The target was an M67 family metallopeptidase from a Nitrospinota bacterium.

Target sequence: MRFAPEHLAMMLRHALDEYPRECVGAVIGAEGDPDRHELIKLKNVQDEMLRADPGNFDRDSRTGYFVDPREVLNLANRARNEKKRIVAFYHSHPDHDCYFSEVDYAGAVMFGEPVYPGAVYVVISVFAGKARAAEVFAWDGKTFSFSEKLSIVDA

Starting minibinder sequence: MSELKKKMKELAKELMKMEGSPKDVYDVFKSFLKKNGLPTDDTSPAQIFAFAILLMLVIEEVEEEQ

Folding the sequences together gives this model.
């Protein structure tokens, strides 16, 4: 089991609470020990960025996310202080299916390699305020590709 | 990557203490990417997120150097 059921439920709740906006977050803990994982919600400031910089941001929060880099760095400090690692990042696709887009790839890979080796990406599809699917994308040695579909109760 | 890594360590330290809006921080990252020959195309916001994740690892290494 990649994630404890309560942590998957927290991801789904976050996605539903933010609908129709994309949510974004992370899971920290030890690999192979999902009971010791912790879900960390991150703040999607995409709408603020679009308003402040429409020349560089052309999507609103319904189709994109952006996290303040300081919040990402604070996540690192928290994981280190708790002797944990990031095991996953997650985000939602309101009114779209699960897929790992070109933009998702750009946020996960730099210099041809995963920016955080070993972490997987969970994409959550939400339609009309209802969770439809949750899928895991993992590094296959060349790109991020579909790894597994997570079992959700209300799918 | 050792010279870029040193610059990343200094950037991470500055950002942890930086005041301002998320836009201010984005502009610092974008400028850093440009100066170091990294892409700043239509995927630049996503690349900033990727770069922030990389900086996370650099911060962790600094504390482990003793």
């Amino acid at each position: 089991m990649r994630f404890a059921p309560e942590h998957l439920a927290m991801m789904l709740r976050h996605a539903l609470d933010e609908y129709p906006r994309e949510c974004v977050g992370a899971v920290i803990g030890a690999e192979g020990d999902p009971d010791r994982h912790e879900l960390i919600k991150l703040k999607n400031v995409q709408d603020e960025m679009l308003r402040a910089d429409p020349g560089n941001f052309d999507r609103d929060s319904r189709t994109g996310y952006f996290v303040d880099p300081r919040e990402v760095l604070n996540l690192a400090n928290r994981a280190r202080n708790e002797k944990k690692r990031i095991v996953a990042f997650y985000h939602s696709h309101p009114d779209h299916d699960c897929y790992f887009s070109e933009v998702d790839y750009a946020g996960a890979v730099m210099f041809g390699e995963p920016v955080y080796p070993g972490a997987v990406y969970v994409v959550i599809s939400v339609f009309a305020g209802k969770a439809r699917a949750a899928e895991v994308f993992a590094w296959d040695g060349k790109t991020f590709s579909f790894s597994e579909k997570l079992s959700i109760v209300d799918a | 990557m050792s010279e870029l890594k040193k610059k990343m360590k200094e950037l991470a330290k500055e950002l942890m203490k930086m005041e301002g809006s998320p836009k201010d921080v984005y502009d610092v990252f974008k400028s850093f990417l440009k100066k170091n020959g990294l892409p700043t195309d239509d995927t630049s916001p996503a690349q900033i997120f990727a770069f922030a994740i990389l900086l996370m690892l650099v911060i962790e290494e600094v504390e482990e150097e003793q």

Every structure and every change in binding here came from a computational model, and none was measured.

The first mutant, Y26W+K30Y+L57I, left the binder's predicted hold on the target about as it was in the starting design. The binder's Trp26 lay against target Met49, Phe57 and Phe66, just as the tyrosine had, and its Ile57 still met target Tyr116. Tyr30 gave up the lysine's hydrogen bond to target Asn56, which suggested that this bond was not essential. The starting design remained the current lead.

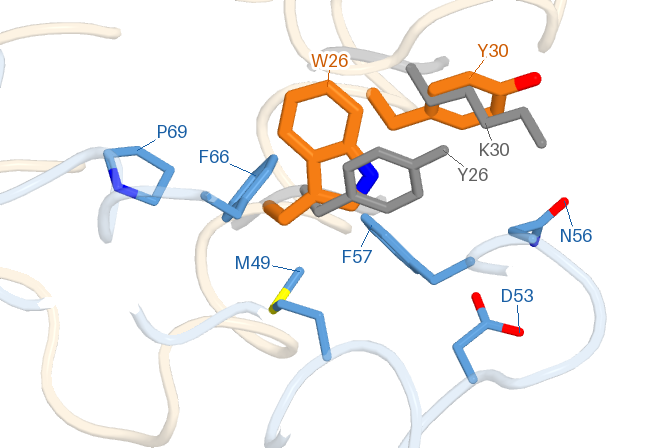
Y26W and K30Y are shown near target Met49, Asn56, Phe57 and Phe66, with old side chains in gray, new ones in orange and target residues in blue. Here and below, any dashes link polar atoms that lie close in one sampled model; some don't hold up in repeat predictions, and the text doesn't count them.

The modelled grip of the L4M mutant neither tightened nor loosened. Position 4, in the binder's first helix, made no lasting contact with the target as either leucine or methionine. The exchange of similar hydrophobic residues probably had little to act on, and it was not kept.

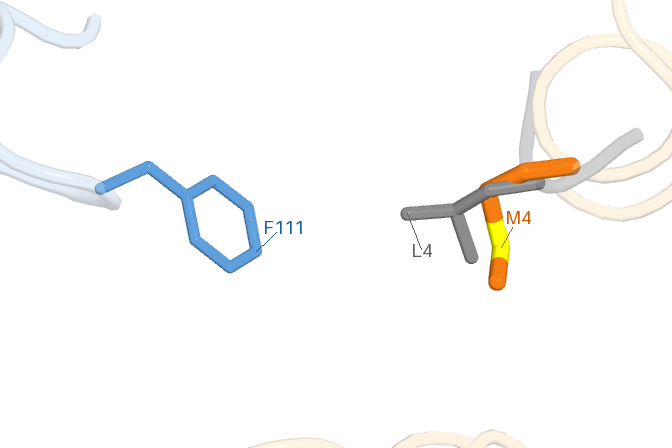
L4M is shown with target Phe111.

Here's what Y26F+A50G+I59L did to the binder: it kept predicted affinity about the same. In the second helix, Phe26 retained the tyrosine's partners and added target Asn56. In the third, Gly50 only grazed target Gly107, where alanine had rested, and Leu59 lost a faint contact with target Arg80. Small gains and losses may have cancelled, and the current lead stood.

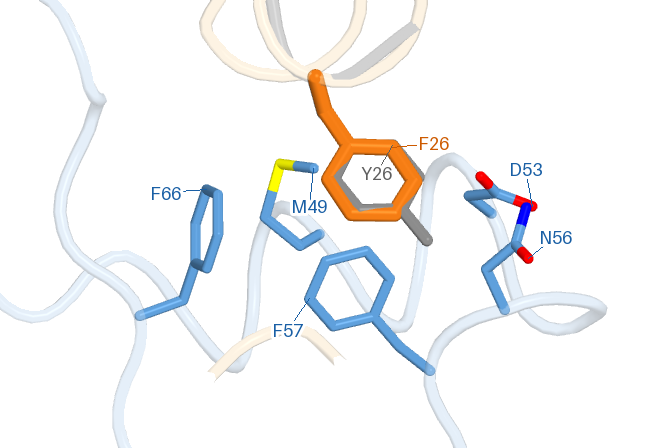
Y26F is shown among target Met49, Asn56, Phe57 and Phe66.

In this binder, P45V+A46D+A50L did not appreciably alter computed binding. It did shift the pose. Early in the third helix, Pro45 had touched target Phe57 and Phe66, and Ala46 target Val103 and Ala106, but neither replacement found a steady partner. Leu50 merely brushed target Pro69, while the binder's Thr43 picked up target Asn56. The contacts did not explain why so many losses cost so little, and the mutations were set aside.

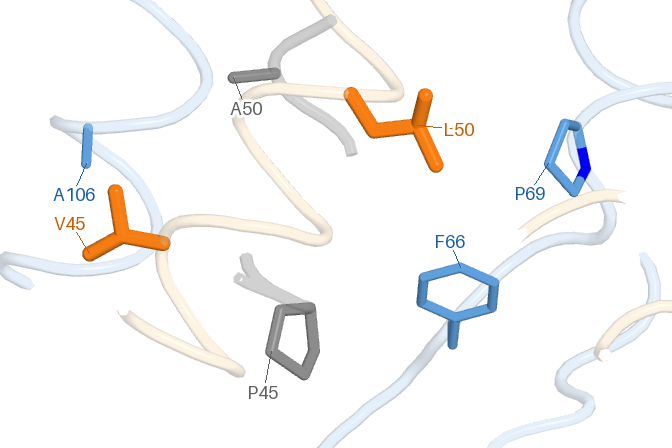
A50L and P45V are shown with target Phe66, Pro69 and Ala106, the old binder laid onto the new pose.

Bearing F29W, the binder was predicted to bind with essentially unchanged strength. Its Phe29, in the second helix, had leaned on target Pro69, and the larger tryptophan did not maintain that contact. Meanwhile the binder's Gln47 traded target Met110 for Ala106. Tryptophan offered no evident advantage, so phenylalanine stayed.

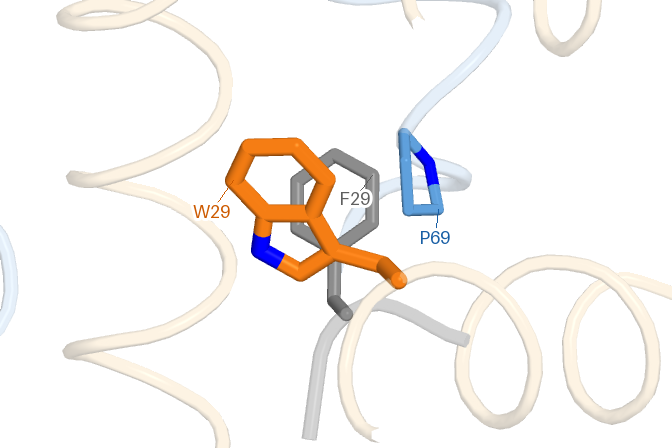
F29W is shown beside target Pro69.

Y26F+M56A left the binder's predicted hold tighter than the current lead's. Without the tyrosine hydroxyl, Phe26 again reached target Asn56 as well as Met49, Phe57 and Phe66. In the third helix, Met56 had pressed on target Ala76, whereas Ala56 only skimmed that residue and Leu73. Elsewhere the binder's Leu55 gained target Leu73, and its Pro39 gained target Met110.

Trimming the methionine may have let the helix settle more comfortably. Y26F had already appeared in a neutral mutant, but neither mutation was tested alone, so the credit belonged to the pair. Both were carried forward in the new lead.

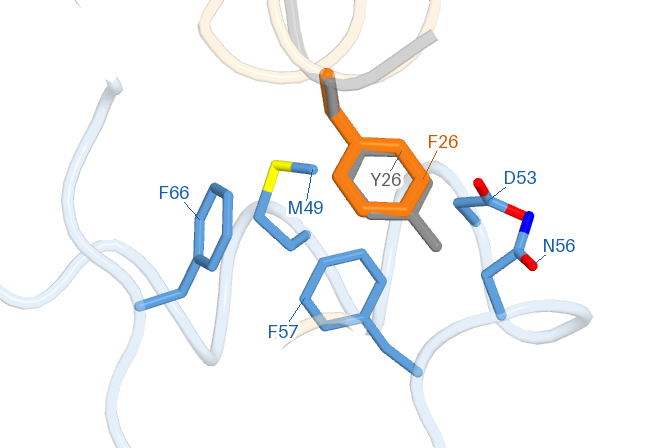
Y26F is shown with target Met49, Asp53, Asn56, Phe57 and Phe66.

The computed grip of the F51D mutant loosened. Phe51, in the binder's third helix, had covered target Met110, and aspartate made no stable contact in its place. The binder's Pro39 also lost that methionine, and its Gln47 lost the hydrogen bonds it made in the current lead to the target backbone at Ala106 and Val109. A short, charged side chain was probably a poor substitute for a ring beside this hydrophobic loop, and Phe51 was retained.

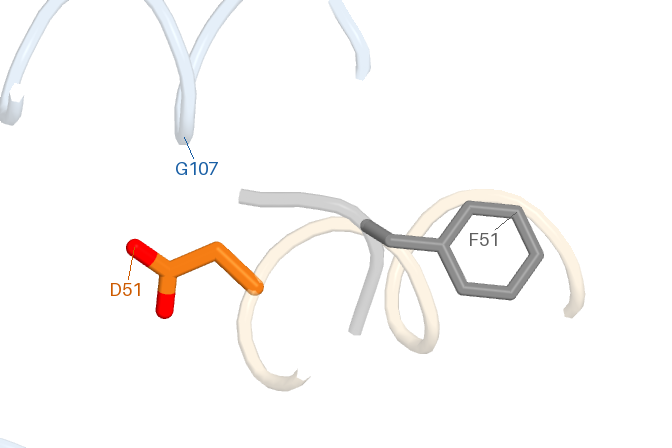
F51D is shown with target Gly107, the old binder superimposed on the new pose.

Here's what E19Y+L55K did: it lowered predicted affinity sharply. In the current lead, the binder's loop residue Glu19 had only a glancing contact with target Arg70, while its Leu55 sat against target Leu73. The mutant could not be placed reliably on the target, so its new contacts were unknown. Putting a lysine's charge into a hydrophobic contact was a plausible cause, though the tyrosine could not be excluded. Neither was kept.

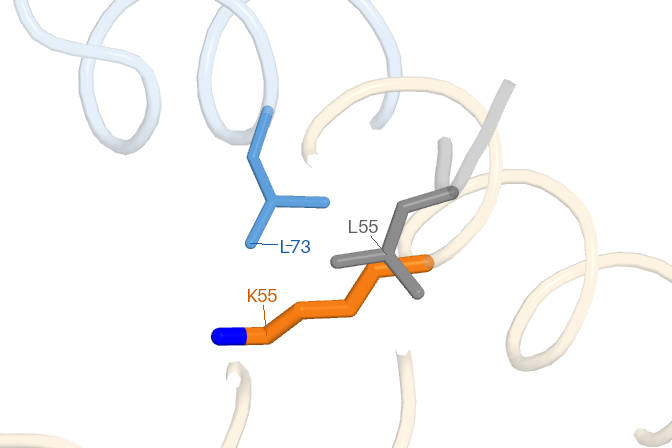
L55K is shown with target Leu73.

In this binder, K23V+A50F+I53V reduced modelled binding. Val23, in the second helix, still touched target Met49 and Ala52 but could not reproduce the lysine's salt bridge to target Asp53. Phe50 left target Gly107 and lay across Val109, Met110 and Val115, while the binder's shorter Val53 no longer reached target Phe89. Lost charge pairing, extra bulk and reduced reach could each have contributed, and the current lead stayed.

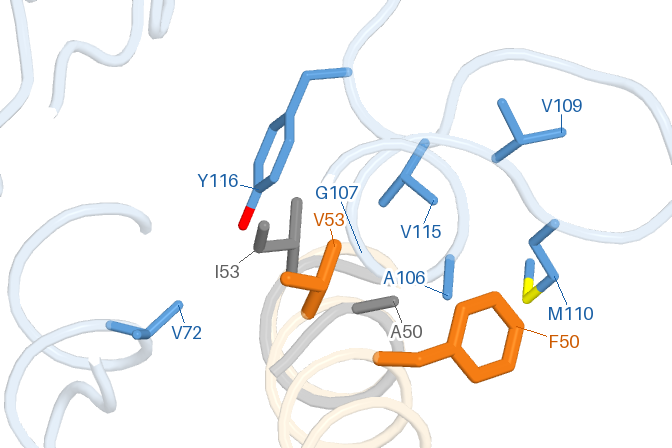
A50F and I53V are shown with target Gly107, Val109, Met110, Val115 and Tyr116.

Bearing S21M+A50E, the binder was expected to bind less strongly. Its loop residue Met21 made fuller contact with target Glu48 than serine had, and its Glu50 added target Met110 to alanine's partners, Gly107 and Val115. But that put a carboxylate in largely nonpolar surroundings, where shedding water is costly. The binder's Leu38 and Pro39 also came away from target Phe111 and Met110. The new contacts apparently did not compensate, and the pair was dropped.

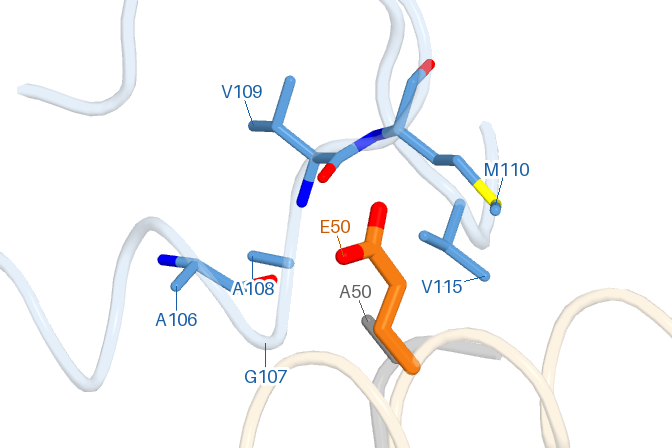
A50E is shown against the target stretch from Ala106 to Met110, along with Val115.

L57Y left the predicted hold tighter than that of the current lead. Leucine at this third-helix position had touched target Tyr116, and tyrosine kept that contact while extending to target Pro117. The binder's Phe49 also gained target Phe66. Aromatic rings often sit favorably against proline, which could explain a gain not seen in the earlier mutant containing isoleucine here. This mutation came alone, so the credit was its own, and it joined the current lead.

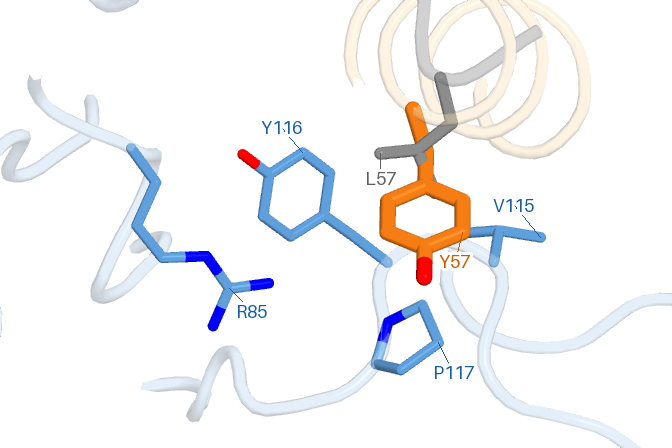
L57Y is shown with target Arg85, Val115, Tyr116 and Pro117.

The modelled grip of the M16L+A50G mutant neither tightened nor loosened. In the binder's first helix, Leu16 kept target Leu73 but lost Asn74, and in the third, Gly50 had only faint contact where alanine had met target Gly107 and Met110. The binder's Gln47 lost its hydrogen bonds to the target backbone, while its Ala46 and Leu54 gained target Val103 and Met110, respectively. Losing those bonds was therefore not always accompanied by a penalty. The current lead was unchanged.

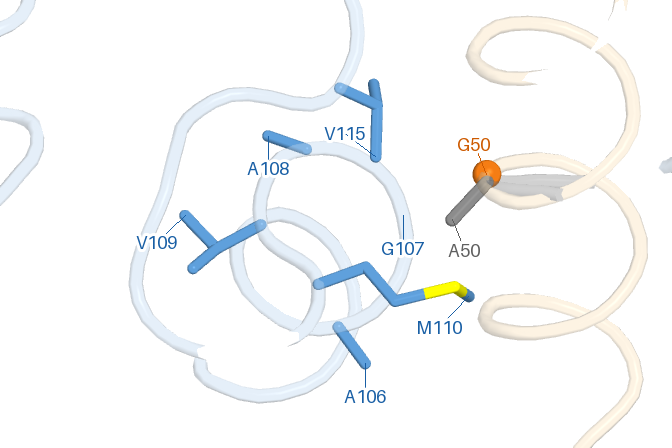
A50G is shown near target Ala106, Gly107, Met110 and Val115.

Here's what A50D+I53N did to the binder: it greatly lowered computed affinity. Its Ala50 had rested on target Gly107 and Met110, and its Ile53 on target Phe89, Val115 and Tyr116. Neither polar replacement held any steady contact. The two positions lay about a turn apart on the third helix, so the pair probably spoiled one continuous hydrophobic face. Both mutations were discarded.

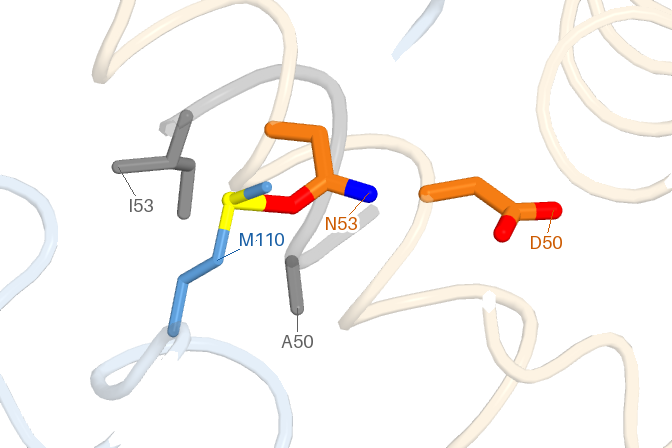
I53N and A50D are shown with target Met110, the old binder laid over the new pose.

In this binder, L55V+E60D did not noticeably alter predicted binding. The smaller Val55 drew back to a light touch on target Leu73. Further along the third helix, Asp60 kept glutamate's hydrogen bond to target Tyr116 and added a salt bridge to target Arg80. That bridge may have offset the weaker packing, or both changes may have mattered little. Neither was carried forward.

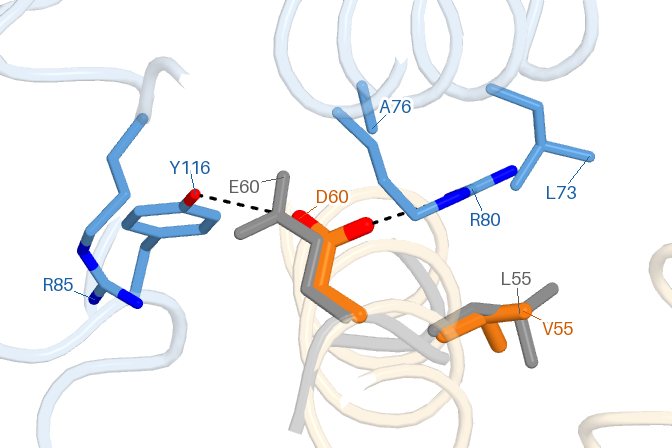
E60D and L55V are shown with target Leu73, Arg80, Arg85 and Tyr116.

Bearing I48W, the binder was predicted to bind less strongly. Tryptophan met target Phe66, as isoleucine had, but its neighbors in the third helix suffered. The binder's Phe49 lost target Phe66, and its Gln47 lost the bonds to the backbone of target Ala106 and Val109. The large ring seemed to disturb the local fit without finding a new partner, so Ile48 stayed.

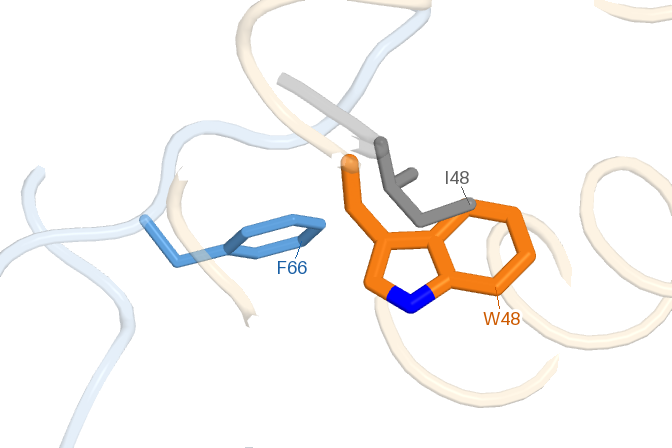
I48W is shown beside target Phe66.

A12Q+L15I+F49L left the binder's computed hold tighter than the current lead's. In the first helix, Gln12 lay against target Leu73, which alanine had scarcely reached, and Ile15 added target Arg70 while keeping Leu73. In the third helix, Leu49 retained target Tyr65 and Phe66 but gave up Val67, Val72 and Gly107. The gain could have come from fuller first-helix packing, an easier fit at position 49, or both. All three mutations entered the current lead together.

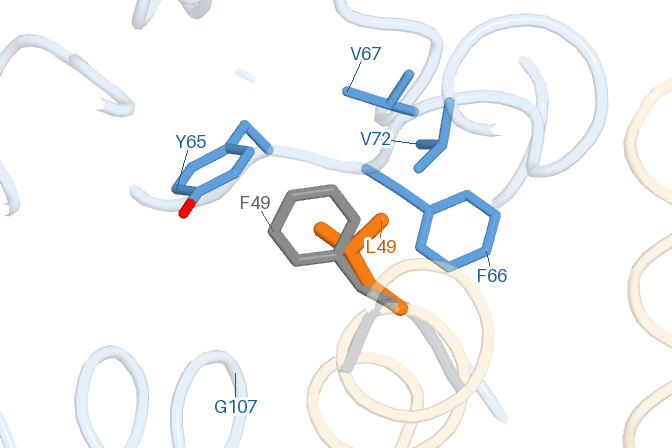
F49L is shown among target Tyr65, Phe66, Val67, Val72 and Gly107.

The predicted grip of the G20Y+Q47V+I53D mutant loosened drastically. The binder's loop residue Tyr20 preserved glycine's backbone hydrogen bond to target Arg70. Val47, with no side-chain amide, lost the bonds to target Ala106 and Val109, and Asp53 kept target Tyr116 but lost Phe89 and Val115. A charge in that hydrophobic patch was a likely contributor, although its effect was not isolated. The mutant was rejected.

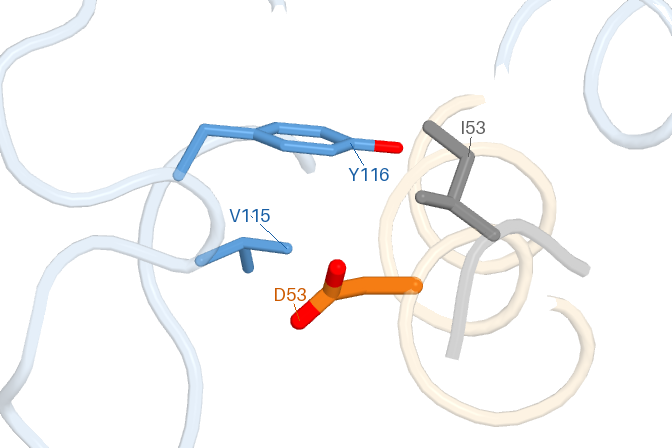
I53D is shown with target Val115 and Tyr116, the old binder overlaid on the new pose.

Here's what I48M+A50S did: it lowered modelled affinity by a wide margin. The binder's Met48 still touched target Phe66. Its Ser50 kept target Gly107, exchanged Met110 for Val115 and hydrogen-bonded to the backbone of target Ala106, while its Gln47 lost the bonds to target Ala106 and Val109. Serine may have competed with glutamine for that backbone, and flexible methionine may have fitted less well than isoleucine, but the contacts did not fully explain so large a loss. Neither mutation was kept.

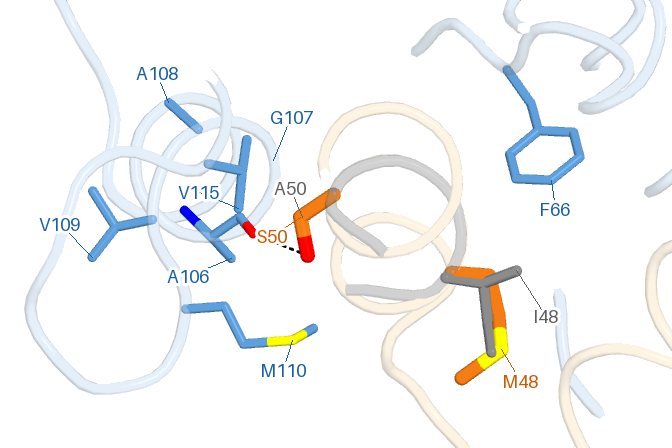
A50S and I48M are shown with target Phe66, Ala106, Gly107, Val109, Met110 and Val115.

The best design overall thus carried A12Q+L15I+Y26F+F49L+M56A+L57Y. It was predicted to bind far better than the starting design, and its interface was modelled with confidence.

Final sequence: MSELKKKMKELQKEIMKMEGSPKDVFDVFKSFLKKNGLPTDDTSPAQILAFAILLAYVIEEVEEEQ

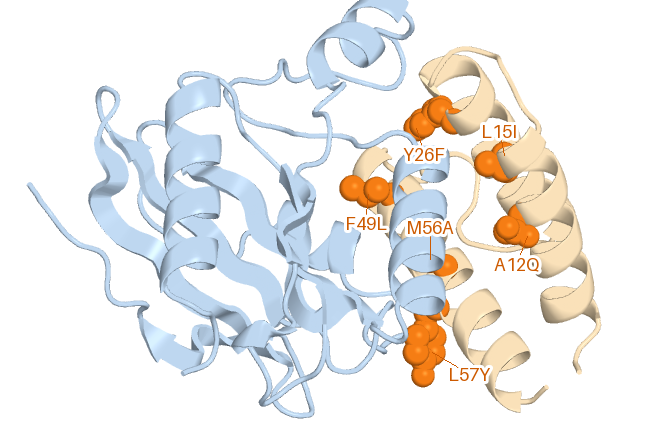
The whole final complex is shown with the target in pale blue, the binder in pale orange and the side chains that differ from the start as orange spheres.

So what did this target want from a binder? The predictions favored a largely hydrophobic third helix with well-matched side-chain sizes. The binder's Ile48 and Leu49 met target Phe66, its Phe51 covered target Met110, and its Ile53 reached target Phe89, Val115 and Tyr116. An aromatic Tyr57, spanning target Tyr116 and Pro117, was the only gain traced to a single mutation. Alanine suited binder positions 50 and 56, although changes there were only ever tested in combination.

Around that core, the predictions favored an aromatic ring at binder position 26, against target Met49, Phe57 and Phe66, and first-helix side chains at 12 and 15 that reached target Leu73. Polar contacts completed the best interface. The binder's loop backbone at 18 and 20 bonded to target Arg70, and its Gln47 to the target backbone at Ala106 and Val109. Its Lys23, Glu60 and Glu63 paired with target Asp53, Arg85 and Arg80, respectively.

The predictions disfavored aspartate at binder position 51 and tryptophan at 48, each on its own. They also went against combinations that put a shorter or polar residue at 53, lysine at 55, methionine at 48, or a polar or aromatic residue at 50, where glycine was tolerated and leucine was accommodated in a shifted pose. Above all, they favored keeping charge off the binder's hydrophobic face and adding bulk only where it reached a new partner without displacing its neighbors.